# Nanobody replacements against a Maritalea DUF3224 protein

The target is a DUF3224 domain-containing protein from Maritalea, and the sequence used here may represent one domain of it.

Target sequence: MKLSGTYTHFAWDETVVKQINDQQKLSEALVKEEFDGDLKGSASIKMQIFYCEEGTAQYHGFRLFNGTLKGEQGTLTILETGTWTKDKATTNWQIVEGSGTGAFEGATGNGGYEAGHTKQVDWHLELTR

The binder is a nanobody (VHH). Residues are numbered sequentially along each chain, not by an antibody numbering scheme.

Starting nanobody: QVQLVESGGRLVQTGGSLRLSCAASGDIYSVNVMGWFRQAPGKEREFVAAINRLFYYEYYADSVAGRFTISRDNAKNTVALQMNSLKPEDTAIYYCAAADNARTPSEVDYWGQGTQVTVSS

A model of the two together, with the target as the first chain:
């Protein structure tokens, strides 16, 4: 089934793990998110962010979602990987196989988003169960 | 090096609104966060609001949440603080700040010179 929706960040706790030089650093962040649309609820993601140069970064993390799939309750873990270029994030999502509970039992799939510097992120996810 | 220049501080009445602006120049991509701190007479400098440069995220001190809004203009490399429903306790020098984290003054890498906001009764 093809799913879509939005999310916003409502908490962002980031710590520099290692400063490499004036432009490059590795950080880690715990980020809390509110989802709306076909997935409605809350999520948290623990991610590592490598800042490369002048407005670019690479990142990955595991997002733990708790909420509803079209009104049916469950939990789901999504692996996020992506890059930030000067003005745009390009992100891939992969459902962690075996992570789903309730509405997400047996769920697999992939998706992602492309987003600029905006409050809402418009995401898509193709889910099979 | 990052240079920060604040503007817009002035006298306003209780319940009024005011917009502060901060222009950033120099090596602006070396910091992740821009934001605002304030210092009232006889008090320590305290966090007000911040916005992440890449990953869109706004965060606010509890005392200003719902009344203040931070925003940025990427084309002008500016950050603005819209202050609504102002109270006398909002009277302070407001400092623009830039850092990788900007939750406490000790985390801030670059400060502006400050702009005075006075809220009269």
């Amino acid at each position: 089934m093809k799913l879509s929706g939005t999310y916003t960040h409502f908490a962002w706790d980031e710590t520099v793990v290692k400063q490499i030089n004036d432009q490059q650093k590795l950080s880690e962040a715990l980020v809390k998110e509110e989802f709306d649309g076909d997935l409605k609820g809350s999520a948290s993601i623990k991610m590592q962010i490598f800042y490369c140069e002048e407005g670019t970064a690479q990142y990955h993390g595991f997002r733990l979602f708790n909420g509803t799939l079209k009104g049916e309750q469950g939990t789901l873990t999504i692996l996020e990987t992506g890059t930030w270029t000067k003005d745009k994030a390009t992100t891939n999502w992969q459902i962690v196989e075996g992570s789903g509970t309730g509405a997400f039992e047996g769920a697999t799939g992939n998706g992602g988003y492309e987003a600029g510097h905006t409050k809402q992120v418009d995401w898509h996810l193709e889910l099979t169960r | 090096q990052v240079q920060l220049v604040e503007s817009g501080g002035r006298l306003v009445q209780t319940g009024g609104s005011l917009r502060l602006s901060c222009a950033a120049s120099g090596d602006i991509y070396s910091v992740n966060v821009m934001g605002w701190f304030r210092q009232a007479p006889g008090k320590e400098r305290e966090f007000v609001a911040a916005i992440n440069r890449l990953f869109y995220y706004e965060y606010y001190a509890d005392s200003v949440a719902g009344r203040f809004t931070i925003s940025r203009d990427n084309a002008k490399n500016t950050v603005a603080l819209q202050m609504n429903s102002l109270k006398p306790e909002d009277t302070a020098i407001y400092y623009c700040a830039a850092a990788d984290n900007a939750r406490t003054p000790s985390e801030v890498d670059y400060w502006g010179q400050g702009t005075q906001v006075t809220v009269s009764s």

The site is built mostly from strands. On the target it includes the stretch from H9 to V16, along with K25, M47, I49, Y51, Y59 and W84. Loops add E54, G55, H117, T118 and K119.

At the start, the nanobody's CDR2 supplies much of the contact, through the run from R53 to E58. Y29 and N32 of CDR1, D100 and N101 of CDR3, and framework R72 also reach the target. Each step is compared with the working design, the best one up to that point. All structures and binding effects here are model predictions, not experimental findings.

## Step 1: Y56W/N101Y

With Y56W in CDR2 and N101Y in CDR3, computed binding goes up. Like the tyrosine before it, W56 lies against target H117, T118 and K119 and makes a backbone hydrogen bond to H9. Its broader ring may cover that loop more fully. At binder position 101, a hydrogen bond to the backbone of target E14 gives way to one with D13. Either replacement could account for the gain, and both enter the working design.

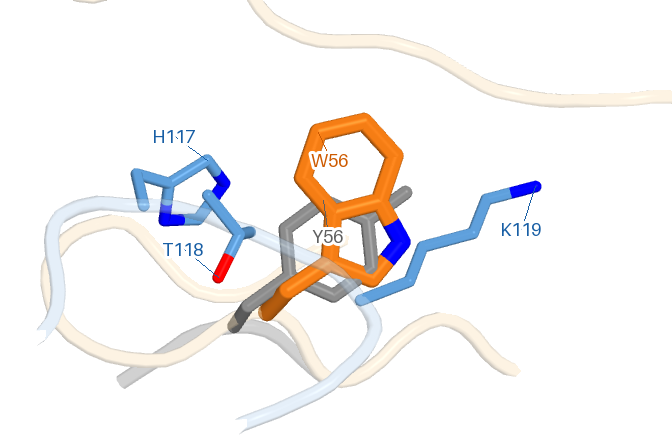
Y56W beside target H117, T118 and K119, with the old side chain in gray, the new one in orange and target residues in blue. The close-ups each come from a single predicted structure, whose polar contacts are dashed; the description keeps to bonds found in a majority of the models.

## Step 2: Y29I/L54Y

The pair Y29I/L54Y ranks far worse. In the working design, Y29 rests on target E54 and G55, while binder L54 sits against the rings of target Y51 and W84. The variant has no reliable placement, so its contacts cannot be read. A tyrosine may be too bulky for the leucine's space, but the two effects cannot be separated. Neither replacement is kept.

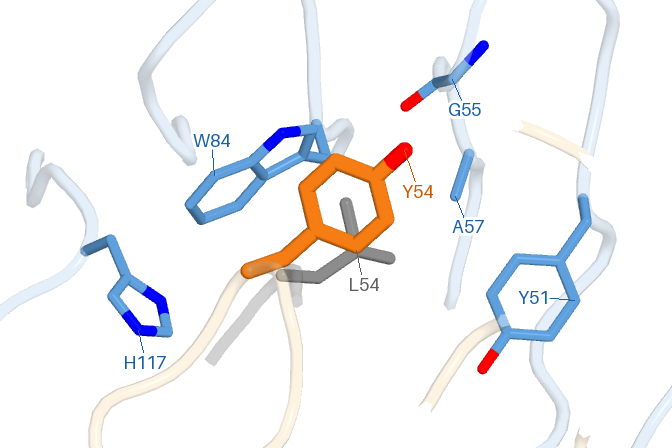
L54Y near target Y51, W84 and H117, with the variant laid onto the earlier pose.

## Step 3: Y57W/Y101F

Y57W together with Y101F is expected to hurt badly. Binder Y57 lies along the target strand from H9 to W12, and binder Y101 hydrogen-bonds to D13. Phenylalanine lacks the hydroxyl for such a bond, and tryptophan would present a different shape to the strand. Both are plausible costs, though the model finds no convincing bound arrangement to check them against. Both tyrosines stay.

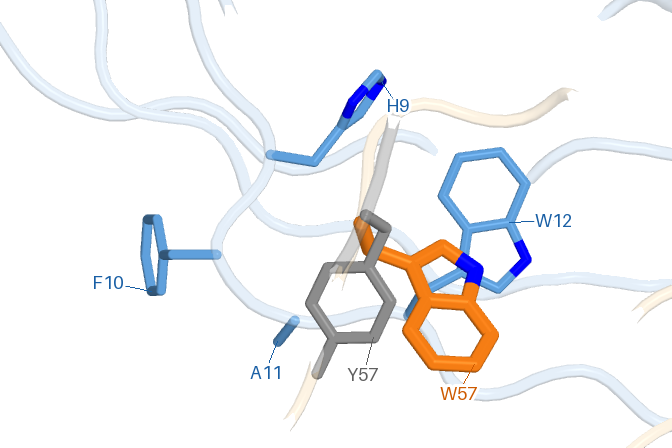
Y57W superimposed on the earlier pose, alongside target H9, F10, A11 and W12.

## Step 4: D100N

Computed binding goes down with the single CDR3 replacement D100N. The aspartate touches target V16 and forms a salt bridge with K25. Asparagine is nearly the same size but neutral, so the missing charge is the likeliest explanation. The variant's position on the target is too uncertain to show what happens instead. D100 is retained.

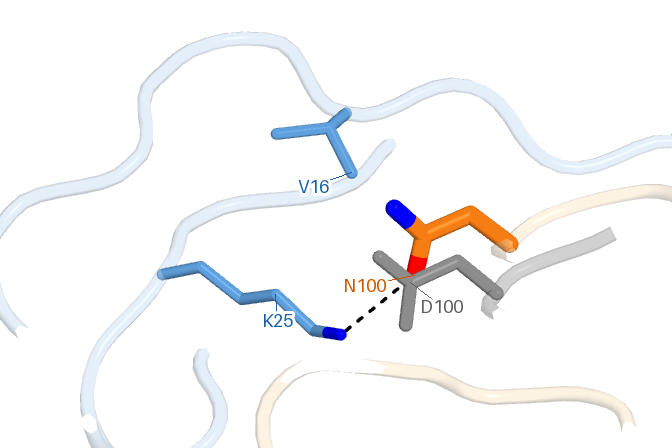
D100N with target V16 and K25.

## Step 5: L54W/F55G

Combining L54W with F55G ranks far worse. Binder F55 nestles among target H9, W12, Y59, W84 and A89, a largely aromatic patch, and its neighbor L54 also touches W84. Glycine removes the phenyl ring and makes the backbone more flexible, while tryptophan adds considerable bulk next door. Either could disrupt this hydrophobic center, and no dependable pose emerges. The working design is unchanged.

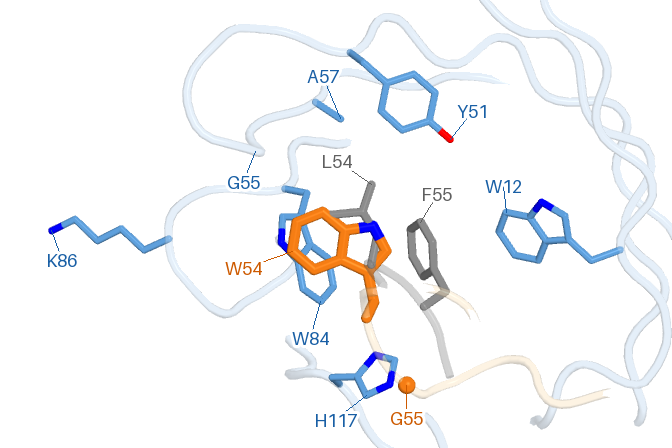
L54W/F55G laid onto the earlier pose, near target W12, Y51, W84 and H117.

## Step 6: N52R

N52R, in CDR2, is expected to help. The asparagine's contact is a backbone hydrogen bond to target H117. Arginine keeps that bond and reaches further, lying against target W12, forming a salt bridge with E14 and hydrogen-bonding to Y51. A long side chain with a flat, positive tip seems well suited to a spot where aromatic rings adjoin an acid. Elsewhere, binder Y29 picks up target Q23 and binder R53 meets target G55. R52 is carried forward.

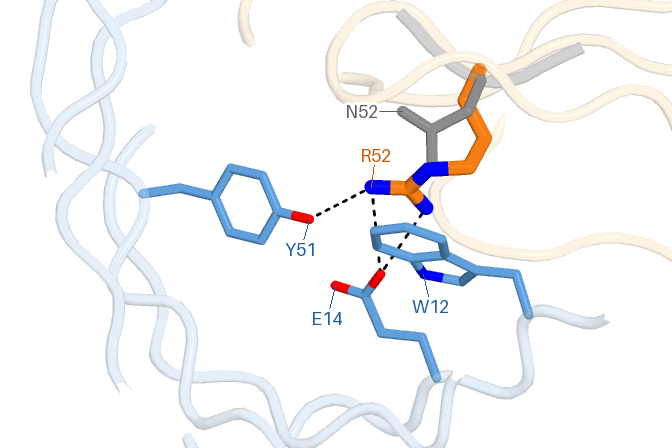
N52R among target W12, E14 and Y51.

## Step 7: Y29G/R52Q

When Y29G is paired with R52Q, the variant ranks worse. Q52 still hydrogen-bonds to target E14 and Y51, but it has no salt bridge and loses the contacts with W12 and H117. G29 only grazes target D22, Q23 and K25, leaving the E54 and G55 surface that the tyrosine covered. Nearby contacts also rearrange, with binder R53 letting go of target G55. Both positions give something up, so the cost cannot be assigned to one. The pair is dropped.

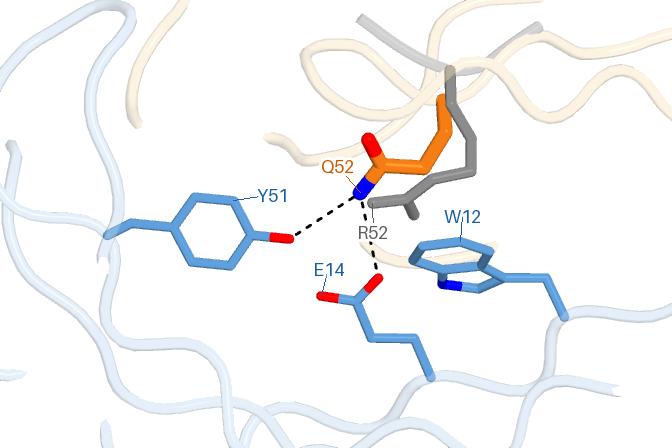
R52Q with target W12, E14 and Y51.

## Step 8: R52Y/L54K

R52Y/L54K sends computed binding sharply down. Tyrosine cannot reproduce the salt bridge from R52 to target E14, and lysine brings a charge to the place where leucine meets target Y51 and W84. These explanations rest on the old contacts, because the model cannot place the variant with confidence. R52 and L54 remain.

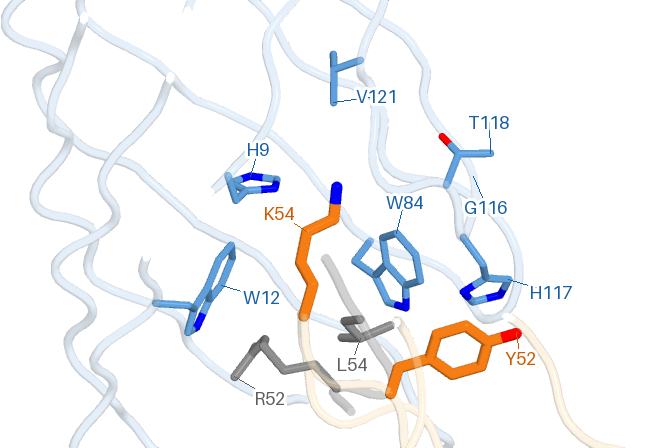
R52Y/L54K, shown with target residues including H9, W12, W84 and H117.

## Step 9: N32T

The CDR1 replacement N32T leaves computed binding about level. Threonine sits against target Y51 just as asparagine does, and the contact between binder R53 and target G55 lapses without evident cost. Either small polar side chain appears adequate here. With nothing gained, the working design keeps N32.

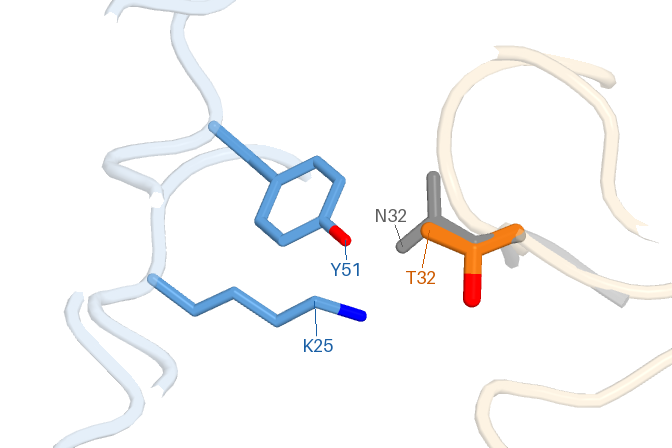
N32T next to target K25 and Y51.

## Step 10: W56Q

On its own, W56Q is expected to hurt. Glutamine still touches target H117 and K119 and hydrogen-bonds to the H117 backbone, but the T118 contact and the backbone bond to H9 disappear. The whole pose shifts: binder Y29 leaves target Q23 and E54, and binder D27 comes close to the like-charged E54. A broad ring at position 56 probably steadies the nanobody against the loop better than a slim, flexible amide can. W56 stays.

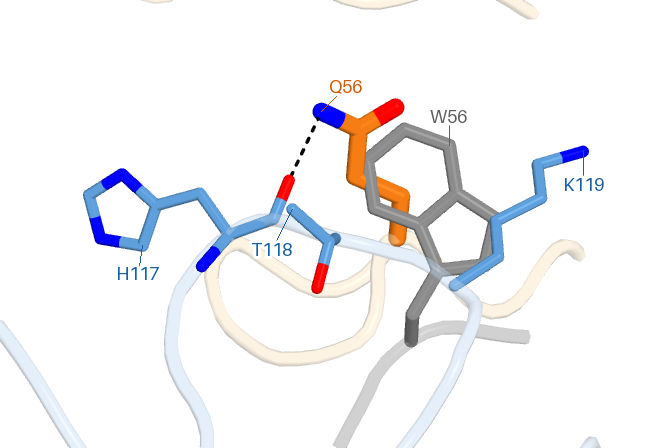
W56Q against target H117, T118 and K119.

## Step 11: Y29F

Y29F ranks about the same as the working design. Phenylalanine preserves the packing on target E54 and G55 and loses the contact with Q23. This suggests that neither the tyrosine hydroxyl nor the Q23 contact adds much. Y29 is left in place.

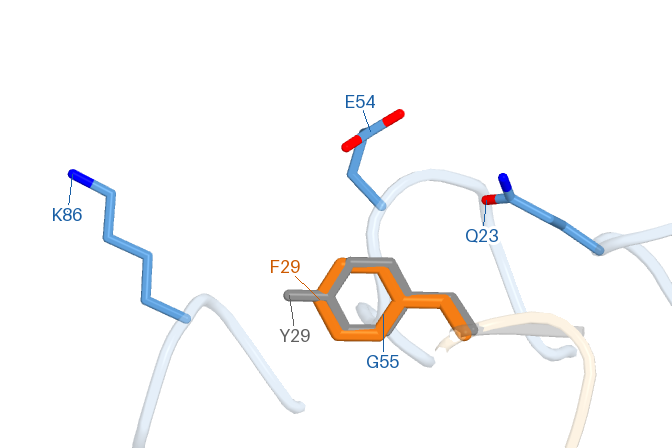
Y29F near target Q23, E54, G55 and K86.

## Step 12: Y29I/L54Y

Y29I/L54Y, now made on a design that carries R52, ranks worse. This time the contacts can be read. I29 touches the same target residues as the tyrosine, Q23, E54 and G55, and Y54 adds target G55 to its contacts with Y51 and W84.

The neighbors pay a price. Binder R52 loses its backbone bond to target H117 and binder R53 comes away from G55, although binder N32 gains hydrogen bonds to E14 and K25. The larger ring at position 54 may be nudging CDR2 out of place. Neither replacement is adopted.

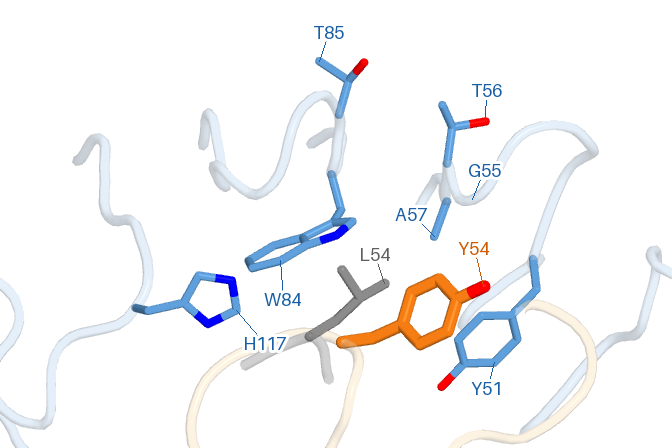
L54Y with surrounding target residues, including Y51, G55, W84 and H117.

## Step 13: Y29Q/L54Y

Computed binding also falls with Y29Q/L54Y. Q29 keeps contact with target E54 and G55 but not Q23. Y54 again lies against target Y51, G55 and W84, and binder R53 again loses its hydrogen bond and packing with G55. The same disturbance with different residues at position 29 points toward L54Y, though that replacement is never tested alone. The working design stands.

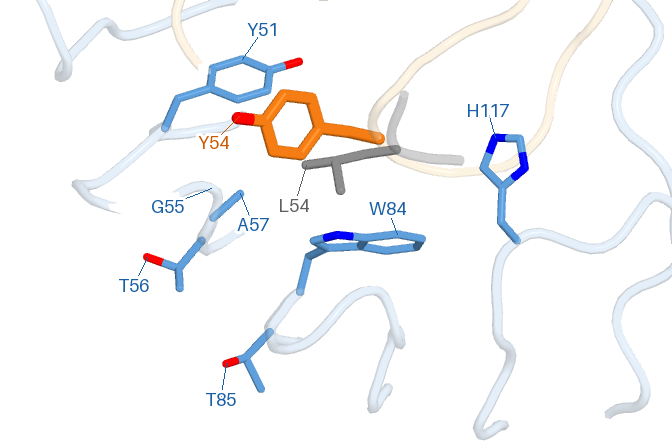
L54Y in the Y29Q/L54Y variant, near target Y51, G55, A57 and W84.

## Step 14: R52N/W56N

A large loss of binding is predicted for R52N/W56N. Returning to asparagine at binder position 52 removes the side chain that reaches target W12, E14 and Y51. At position 56, a short amide replaces the ring covering target H117, T118 and K119. No trustworthy pose results. Earlier designs do dock with N52, which suggests that losing the ring adds to the damage. Both replacements are discarded.

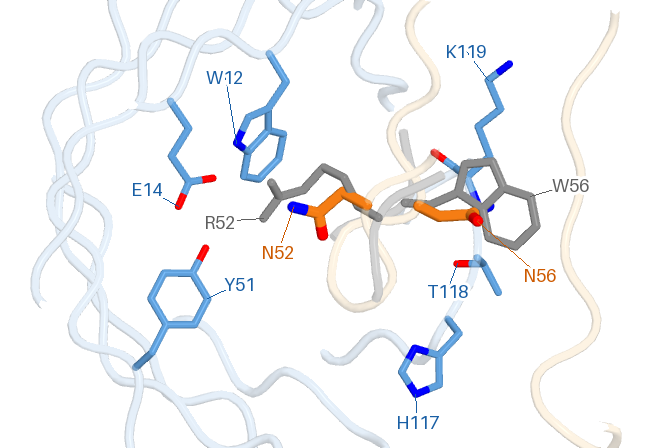
R52N/W56N with target W12, E14, Y51, H117, T118 and K119.

## Step 15: L54K

L54K alone ranks far worse. The nanobody adopts a different pose, in which the lysine lies against target H9 and W12 instead of Y51 and W84. The leucine's aromatic surroundings probably offer too little to compensate a charged group. This replacement could by itself account for much of the drop in step 8. L54 is kept.

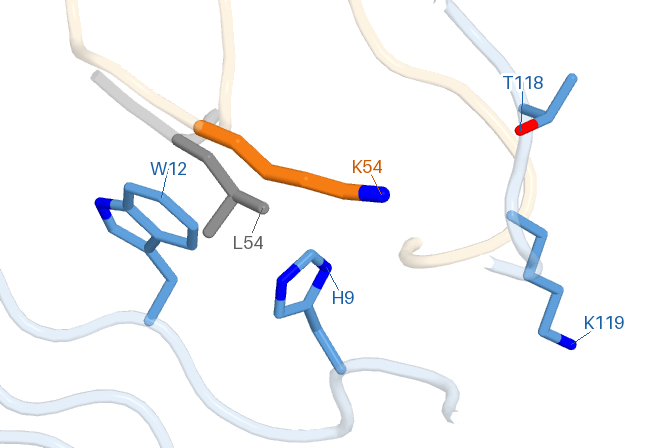
L54K near target H9, W12, T118 and K119, with the old binder laid onto the new pose.

## Step 16: R53W/Y101R

With R53W and Y101R together, computed binding goes up. Where Y101 hydrogen-bonds to target D13, R101 forms a salt bridge with it and adds hydrogen bonds to T15 and the E14 backbone. Arginine's charge and hydrogen-bond donors are a natural match for this acidic stretch.

W53 gives up the old contacts with target G55 and makes a backbone hydrogen bond to H117, while binder R52 loses its own. Binder N32 gains a hydrogen bond to K25, framework R72 gains one to H117, and binder Y59 settles on W12. R101 offers the clearer chemical explanation, but neither replacement is isolated. Both join the working design.

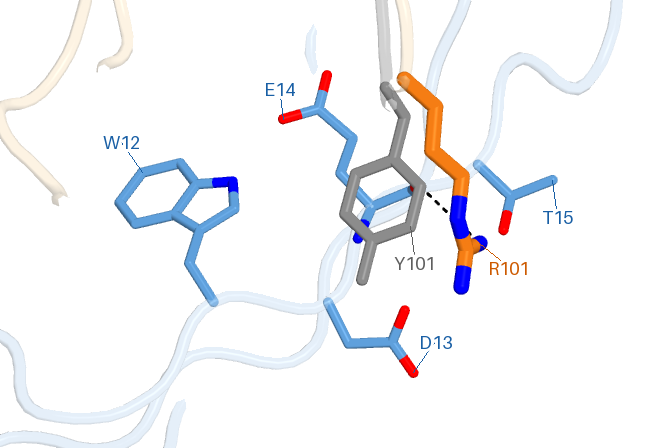
Y101R along target W12, D13, E14 and T15.

## Step 17: Y29N/Y57I

Y29N/Y57I is expected to hurt severely. Binder Y57 covers target H9 through W12 and hydrogen-bonds to the F10 backbone, and isoleucine has neither its flat ring nor its hydroxyl. Asparagine also removes the ring that rests on target E54 and G55. The model settles on no reliable pose, leaving each replacement's share unclear. Neither is carried forward.

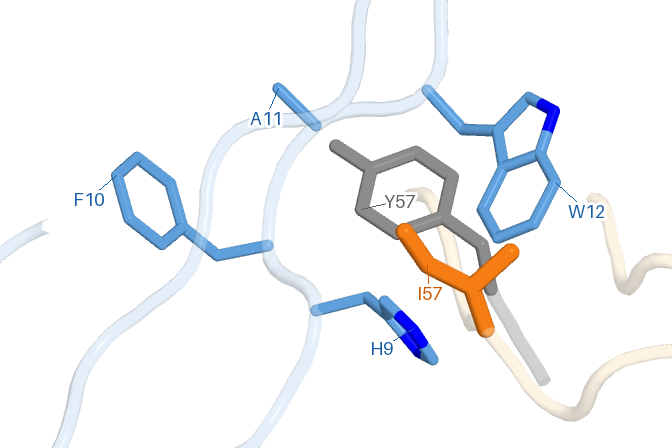
Y57I beside target H9, F10, A11 and W12.

## The resulting design

The best design is the one from step 16. It differs from the start by N52R/R53W/Y56W/N101R, ranks far better, and has a confidently predicted interface.

Final nanobody: QVQLVESGGRLVQTGGSLRLSCAASGDIYSVNVMGWFRQAPGKEREFVAAIRWLFWYEYYADSVAGRFTISRDNAKNTVALQMNSLKPEDTAIYYCAAADRARTPSEVDYWGQGTQVTVSS

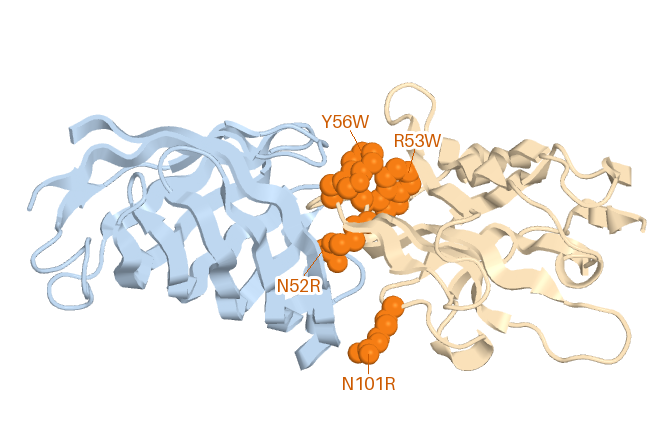
The whole final complex, with the target in pale blue, the binder in pale orange and side chains that differ from the start as orange spheres.

## What this target wants from a binder

The predictions favor a hydrophobic, aromatic CDR2 at the center of the interface. Binder L54 fits against target Y51 and W84, and F55 meets target W12, M47, Y59 and W84. Position 56 prefers a large ring over the target's H117 to K119 loop, and Y57 follows the strand from H9 to W12. The evidence for F55 and Y57 is less direct, since they are only replaced alongside other residues.

Around that center, the predictions favor complementary charges: binder R52 for target E14, D100 for K25 and, with less certainty, R101 for D13. Binder E58 also pairs with target K119, though it is never varied. W53 is compatible with the best design, but its own contribution is unknown. CDR1 allows some latitude, with phenylalanine serving at position 29 and threonine at 32.

The replacements to avoid, on these predictions, are lysine or larger rings at position 54, amides in place of the ring at 56, and any that remove the charge at 52 or 100.